# Minibinder design against a Miltoncostaea universal stress protein

The target is a universal stress protein from Miltoncostaea.

Target sequence: MTTAYHHIACCLDDSDAARRALEEARRLRAIGEGRLSLVHVAQFPLPYAIGFGAPQPNPADLLDAARGWLEETAADVPEASPVLLEGYPPAETCAWAADNAVDLIICAAHRSLPQRLALGSFAHYMVNHAPCPVLVLRARPQAEGRR

Starting binder: MTLIEELKMYIEKTAKLVDELKVLVKKYEELAVQIQDAIDALQDILQKQLKALWKAEKGEEGQKEKLEKLKKRFEKAVKKHAGVIKMAQEDAAN

In silico complex, binder last:
Amino acid sequence: MTTAYHHIACCLDDSDAARRALEEARRLRAIGEGRLSLVHVAQFPLPYAIGFGAPQPNPADLLDAARGWLEETAADVPEASPVLLEGYPPAETCAWAADNAVDLIICAAHRSLPQRLALGSFAHYMVNHAPCPVLVLRARPQAEGRR
Amino acid sequence: MTLIEELKMYIEKTAKLVDELKVLVKKYEELAVQIQDAIDALQDILQKQLKALWKAEKGEEGQKEKLEKLKKRFEKAVKKHAGVIKMAQEDAAN
């Protein structure tokens, strides 16, 4: 082992892909016993719900819900610190990582099962703009069918 | 024509098509990067605009000054990404 990570940022949303990224972040953090931050970015909704089927919640309710979700998720990960940010997820994540001496960002390649041609936009932004190494975890679309 | 000559001819045909498709793939990859850069820049500005709107609706002061800064960022982003923005607007019109 040449270098342990001192501060790992795990990028979270409510997807299965992010859950697998969290499992890997926990394993890597355990090796070095460094900091683990669970980073979630809440976005502000458009004030007019064009194309949506339901009324738009106000931003305070969205932020409260995002915080509640993040705290519930972090309750199962006692070694980690939850971090709630607001804004455009990849830009806010990169800025926060730079300001907090993050030396590894872990994220999923996609929020959902893979598109054949490209990384998801978050992962693409991370590999091109992050201030530190990025570990991108690929989804496995048919894990039970691989056997 | 011999078997070997025919194989060499089809190998050359196939290799040429692969090379031509690689050039085309590279062209579209470069364009996709340019479009994504514009999306990222404008999405970041949009989120800051939405946050300022929310704070202004709550009566928080300072949002007019924030709006003036965001206008400058918007104009800079539109100028920087003018080509792909125009392309997207033309496609939406069709």

All structures and binding changes here are computed, and none is confirmed by measurement.

## The binder's second helix

Problem 1. Binder Asp40 hydrogen-bonds to target Tyr88 and touches Tyr125, while binder Lys51 lies against target Phe44 and forms a salt bridge with Glu86. Is D40T with K51N a gain, a loss or neutral?

Solution. A large predicted loss. The design cannot be placed reliably on the target, so we can only suspect that those polar interactions are missed.

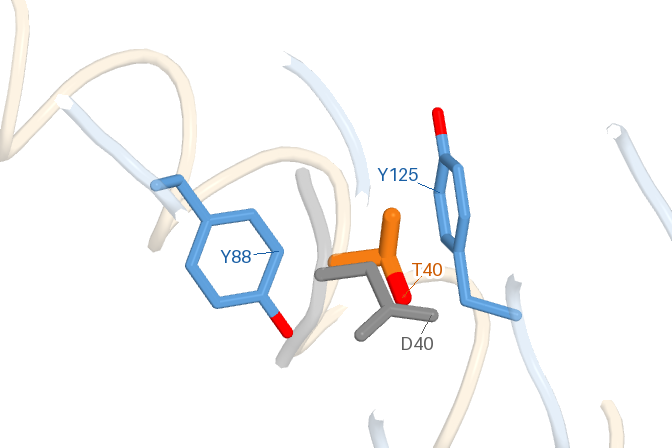
D40T near target Tyr88 and Tyr125, with the old side chain gray, the new one orange and target residues blue. Dashes in these pictures mark polar contacts in a single prediction; a bond that most other predictions lack is treated as absent in the text.

Problem 2. Binder Gln43 rests on target Tyr88, and binder Lys58 has no lasting contact. How would you characterise Q43M with K58L?

Solution. Favourable: predicted binding improves, and this design becomes the parent, the base for further mutations. Met43 still meets target Tyr88, whose ring may prefer a nonpolar neighbour. Leu58 stays off the target, but its contribution cannot be separated.

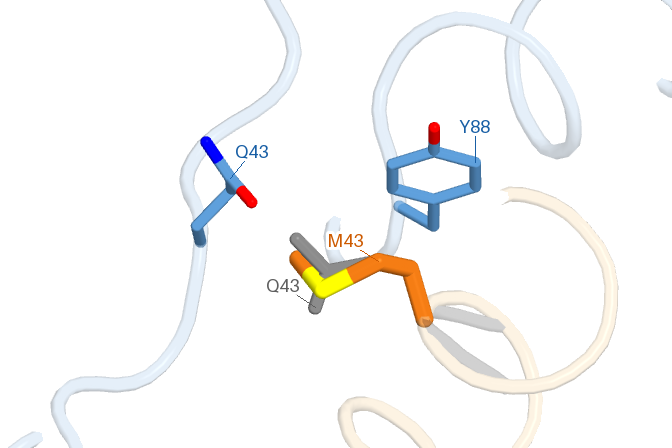
Q43M beside target Gln43 and Tyr88.

Problem 3. Binder Gln36 grazes target Tyr88, Ser121 and His124, and binder Lys51 pairs with target Glu86. Is Q36Y with K51M an upgrade?

Solution. No, it's a predicted downgrade. Tyr36 settles against target His124, and Met51 touches target Phe44 and Glu86. Uncharged methionine cannot keep the salt bridge, a plausible cost, though the tyrosine may contribute.

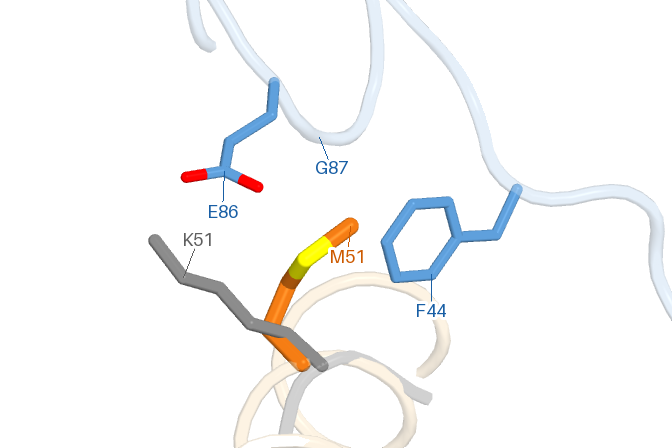
K51M with target Phe44, Glu86 and Gly87.

Problem 4. Binder Leu46 meets the target's own Leu46, binder Leu50 covers target Phe44 and Pro47, and binder Asp37 has no partner. Would you regret ordering D37R, L46H and L50G?

Solution. Probably; modelled binding gets worse. His46 still reaches target Leu46, but neither Arg37 nor Gly50 holds a contact. Glycine removes a hydrophobic side chain and may also loosen the helix.

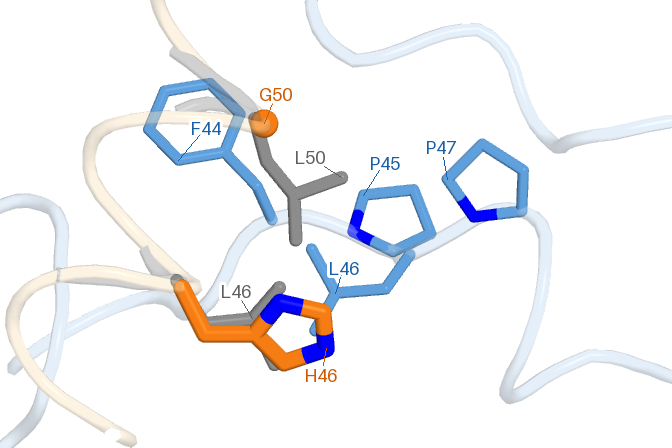
L50G and L46H opposite target Phe44, Pro45, Leu46 and Pro47.

## The binder's loop and the surface around target Tyr88

Problem 5. Binder Glu29, Leu31 and Gln49 all lack a stable contact with the target. What's the verdict on E29D, L31K and Q49M?

Solution. Strongly favourable in the prediction, and all three join the parent. Asp29 only brushes target Arg116, while Lys31 and Met49 remain outside the interface, so the contacts do not explain this gain.

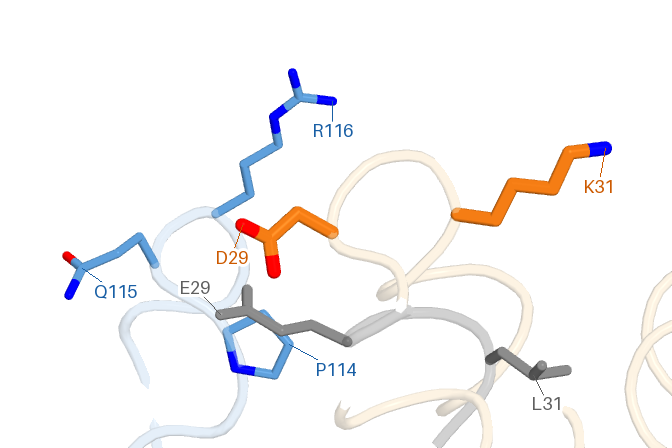
E29D and L31K near target Pro114, Gln115 and Arg116, with the old binder laid onto the new pose.

Problem 6. Binder Gln47 nestles among target Gln43, Phe44, Gly87 and Tyr88, hydrogen-bonding to the Phe44 backbone. Binder Asp29 skims target Arg116, and binder Glu12 is unengaged. Is E12R, D29G and Q47L a gain, a loss or neutral?

Solution. A predicted loss. Leu47 keeps those neighbours and adds target Leu46, but forfeits the hydrogen bond, and binder Leu50 slips off target Phe44. Arg12 and Gly29 hold no contact. Nonpolar packing seems a poor substitute for that bond.

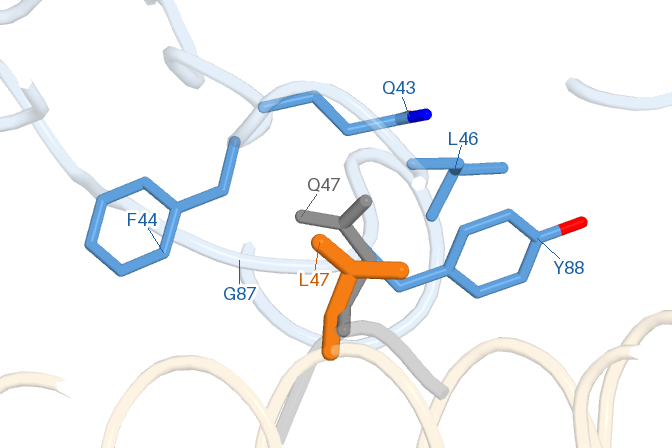
Q47L among target Gln43, Phe44, Leu46, Gly87 and Tyr88.

Problem 7. Binder Asp29 brushes target Arg116, binder Met43 leans on target Tyr88, and binder Leu58 sits apart. What is the effect of D29E, M43Q and L58K?

Solution. Very unfavourable: computed binding suffers greatly. Gln43 still touches target Tyr88, while Glu29 and Lys58 have no partner. Lys31 and Met49 apparently cannot sustain the parent's advantage alone, though which reversal matters is unresolved.

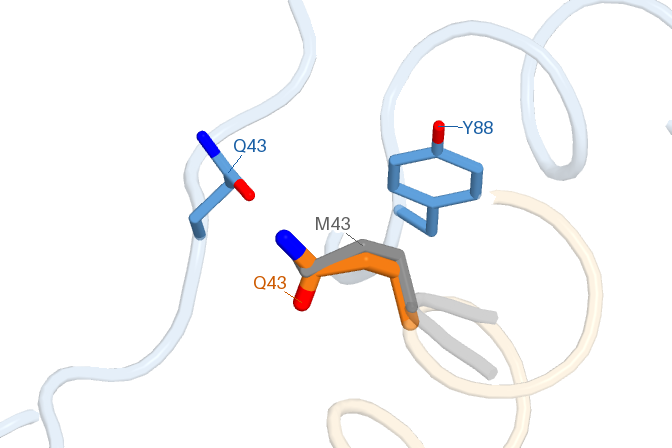
M43Q beside target Gln43 and Tyr88.

Problem 8. Binder Val25, in the first helix, and Lys79, in the third, lie outside the interface. Is V25F with K79E an upgrade?

Solution. No, it's a predicted sideways move, and the parent stands. Phe25 reaches target Arg116 and Leu117, with a backbone hydrogen bond to Arg116, while Glu79 stays clear. Added contacts need not bring a benefit.

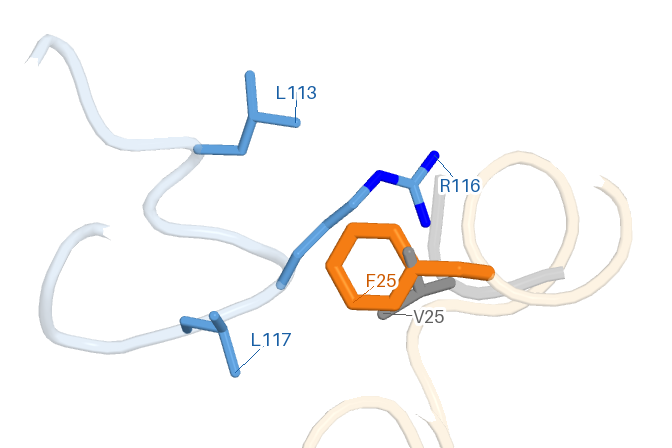
V25F near target Leu113, Arg116 and Leu117.

Problem 9. Binder Gln47 spans target Gln43, Phe44, Gly87 and Tyr88, whereas binder Glu12 has no regular partner. Would you regret ordering E12W with Q47N?

Solution. Probably; predicted binding gets far worse. Trp12 finds no contact, and Asn47 retains only target Tyr88. One methylene shorter, its amide likely cannot reach the target's Phe44 backbone.

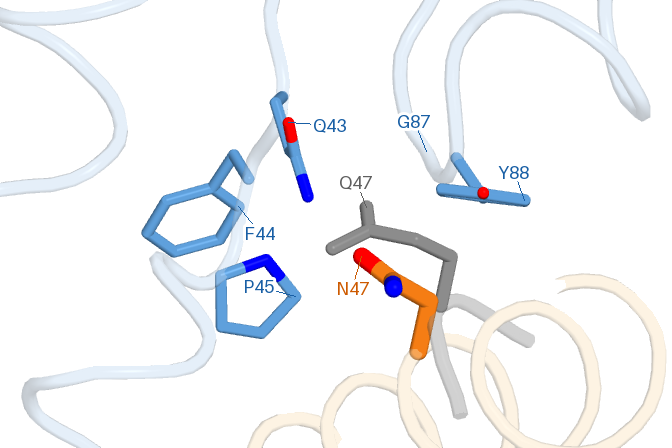
Q47N with target Gln43, Phe44, Pro45, Gly87 and Tyr88.

## The flanks of the interface

Problem 10. Binder Asp19 grazes target Tyr48, and binder Gln36 lightly meets target Tyr88, Ser121 and His124. What's the verdict on D19N with Q36A?

Solution. Neutral, with predicted binding about unchanged. Asn19 loses its faint contact, and Ala36 sits against target His124. Neither original side chain appears essential.

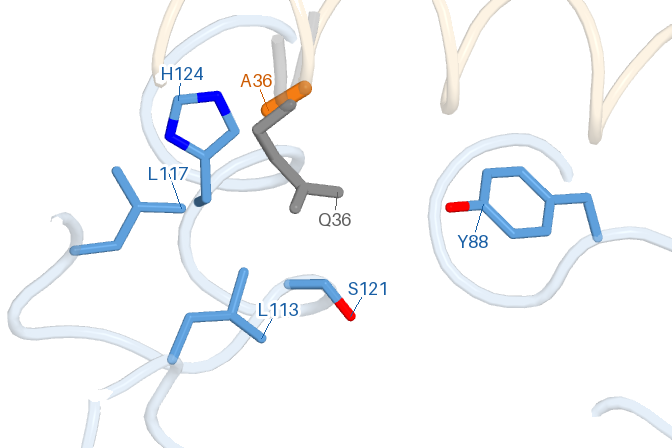
Q36A near target Tyr88, Ser121 and His124.

Problem 11. Binder Asp44 touches target Tyr88 and Ala91, close to the like charge of Glu92. Binder Glu30 is a loop residue without a partner. Is E30D with D44E a gain, a loss or neutral?

Solution. Neutral, as modelled. Asp30 stays unengaged, and Glu44 keeps both contacts without the close approach to target Glu92. That repulsion may cost little.

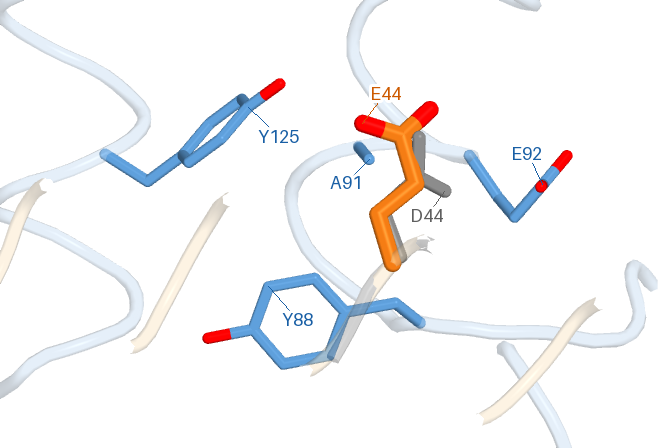
D44E among target Tyr88, Ala91, Glu92 and Tyr125.

Problem 12. Binder Asp29 skims target Arg116, binder Glu30 is free, and the two chains' Leu46 residues meet. How would you characterise D29E, E30D and L46T?

Solution. Neutral: expected binding hardly alters. Neither loop residue holds the target, and Thr46 only grazes target Leu46. Binder Lys8 and Ile11 now reach target Phe52, and binder Glu12 reaches target Gly51, possibly compensating.

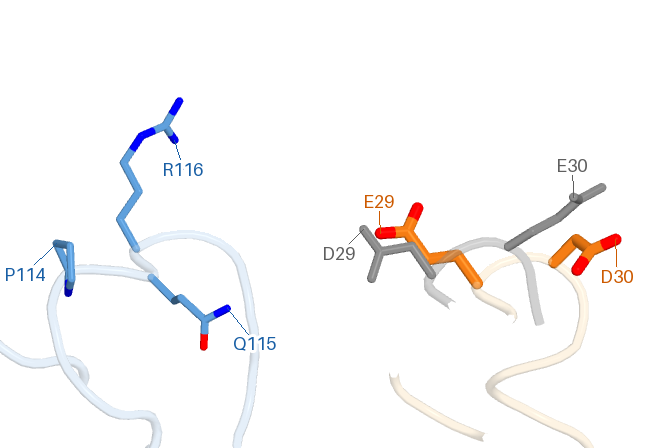
D29E and E30D near target Pro114, Gln115 and Arg116.

Problem 13. Binder Trp54 covers target Phe44, Pro59, Ala60 and Leu63, binder Met43 rests on target Tyr88, and binder Glu30 has no contact. Are E30K, M43V and W54Y an upgrade?

Solution. No, the prediction is a sideways move. Tyr54 gives up only target Leu63, Val43 keeps target Tyr88, and Lys30 stays free. Smaller residues of similar character seem adequate.

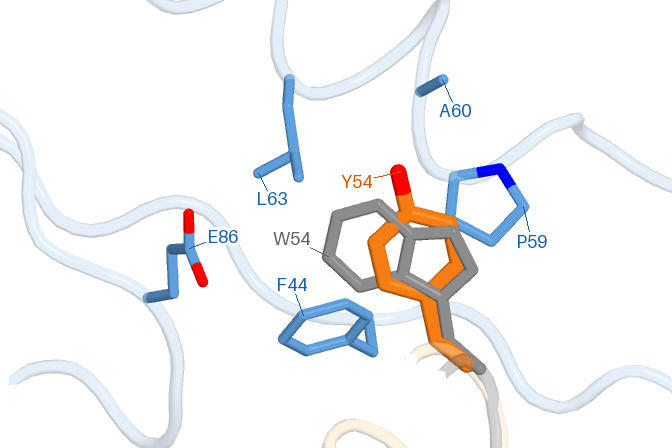
W54Y against target Phe44, Pro59, Ala60 and Leu63.

## From target Tyr88 toward His124 and Arg116

Problem 14. Binder Asp40 hydrogen-bonds to target Tyr88, and binder Gln47 to the target's Phe44 backbone. Would you regret ordering D40G with Q47F?

Solution. Probably; computed binding weakens. Both bonds disappear, Gly40 scarcely reaches target Tyr88 and Tyr125, and binder Asp44 leaves Tyr88. Phe47 adds target Leu46, and binder Lys8 and Ile11 gain target Phe52, apparently too little to compensate.

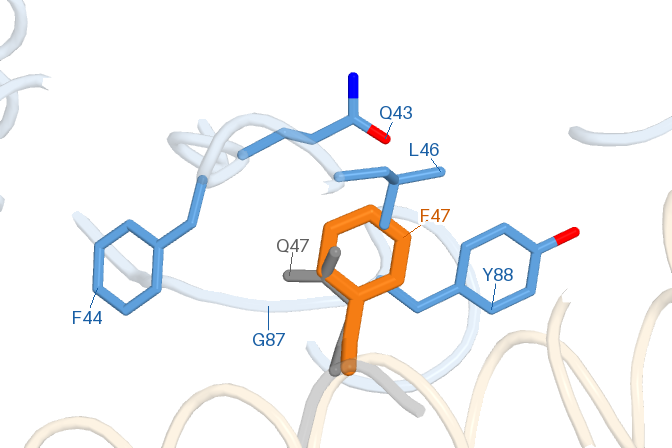
Q47F among target Gln43, Phe44, Leu46, Gly87 and Tyr88.

Problem 15. Binder Val33 touches target His124, while binder Asp19 and Asp29 brush target Tyr48 and Arg116 respectively. What's the verdict on D19A, D29S and V33L?

Solution. Neutral in the prediction. Leu33 keeps target His124 and adds Leu117, binder Glu12 meets target Ile50, and Ala19 and Ser29 hold nothing. These peripheral changes may be minor or may cancel.

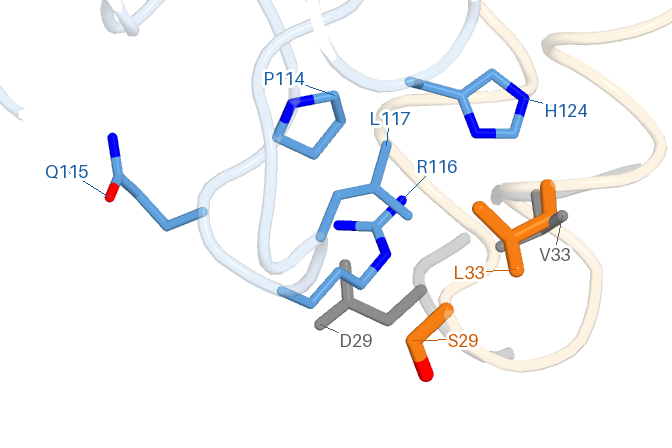
V33L and D29S near target Arg116, Leu117 and His124.

Problem 16. Binder Asp40 bonds to target Tyr88 and touches Tyr125, while binder Val25 lies off the interface. Is V25P with D40P a gain, a loss or neutral?

Solution. A large predicted loss. Pro40 touches both tyrosines without the hydrogen bond, and Pro25 has no partner. Proline also lacks the backbone NH that helices rely on, so both helices may be disturbed.

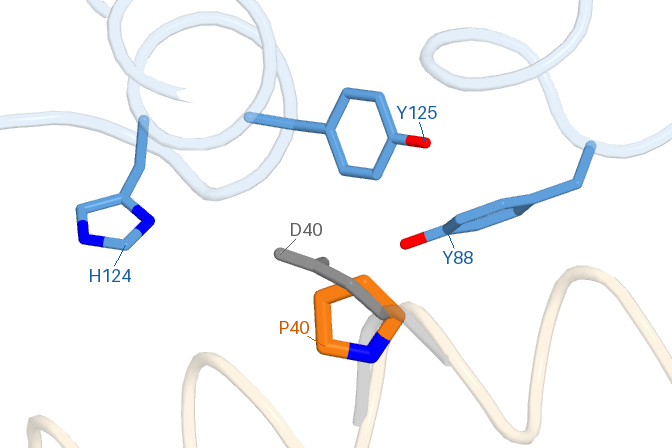
D40P beside target Tyr88, His124 and Tyr125.

Problem 17. Binder Gln36 skims target Tyr88, Ser121 and His124, and binder Glu30 stays clear. What is the effect of E30F with Q36E?

Solution. Neutral: modelled binding is much the same. Glu36 grazes only target His124, and Phe30 finds no partner, suggesting that little depends on either position.

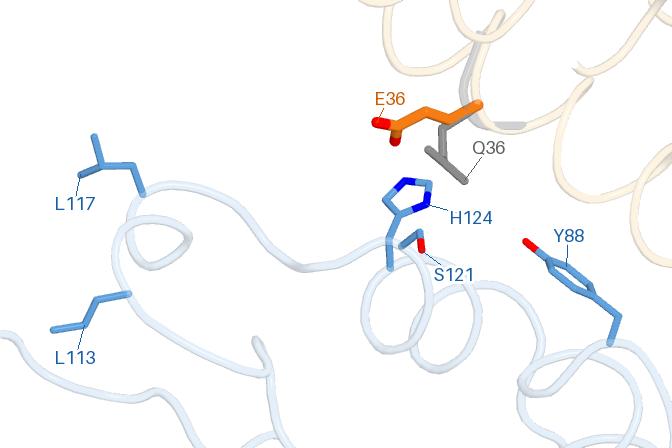
Q36E near target Tyr88, Ser121 and His124.

Problem 18. Binder Val25, Glu30 and Ala32 make no persistent target contact. Are V25F, E30L and A32M an upgrade?

Solution. No, they're a predicted downgrade. None of the new residues engages the target, so contacts offer no explanation. Phe25 and other changes at position 30 appear in neutral designs, which casts tentative suspicion on Met32 or the combination.

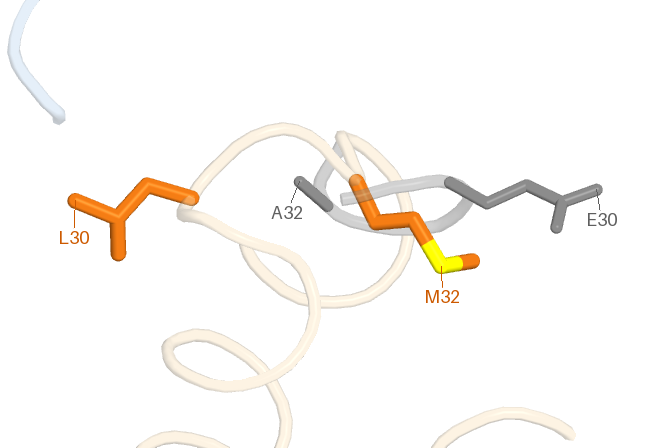
E30L and A32M, with the old binder laid onto the new pose and no target residue close enough to draw.

## What the target wants

The best design comes from Problem 5. It carries E29D, L31K, Q43M, Q49M and K58L, and is predicted to bind far better than the start, with a confidently modelled interface.

Final binder: MTLIEELKMYIEKTAKLVDELKVLVKKYDEKAVQIQDAIDALMDILQKMLKALWKAELGEEGQKEKLEKLKKRFEKAVKKHAGVIKMAQEDAAN

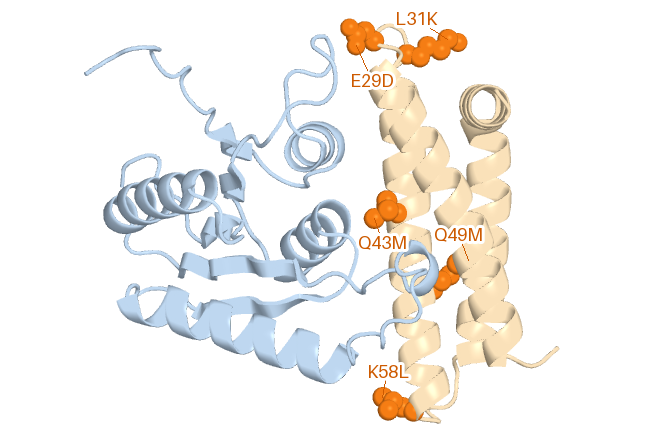
The final complex, with the target pale blue, the binder pale orange and side chains that differ from the start as orange spheres.

The predictions favour an intact second helix laid across target Phe44 and Tyr88. Its apparent polar anchors are binder Asp40, bonded to target Tyr88; binder Gln47, long enough to bond to the target's Phe44 backbone; and binder Lys51, paired with target Glu86. Binder Lys48 also pairs with target Glu92, although no mutation tests it.

Around these anchors, the favoured binder has a nonpolar residue at 43, leucine at 50 and an aromatic ring at 54. Positions 33, 44 and 46 touch the target but allow some variation. Lys31, Met49 and Leu58 are worth keeping because they arrive with predicted gains, even without direct contacts.

The predictions discourage proline or glycine within the helices, a shorter or nonpolar side chain at 47, and loss of the charge at 51. Extra contacts at the rim bring no clear benefit. Since every design combines mutations, these preferences for individual positions remain inferences.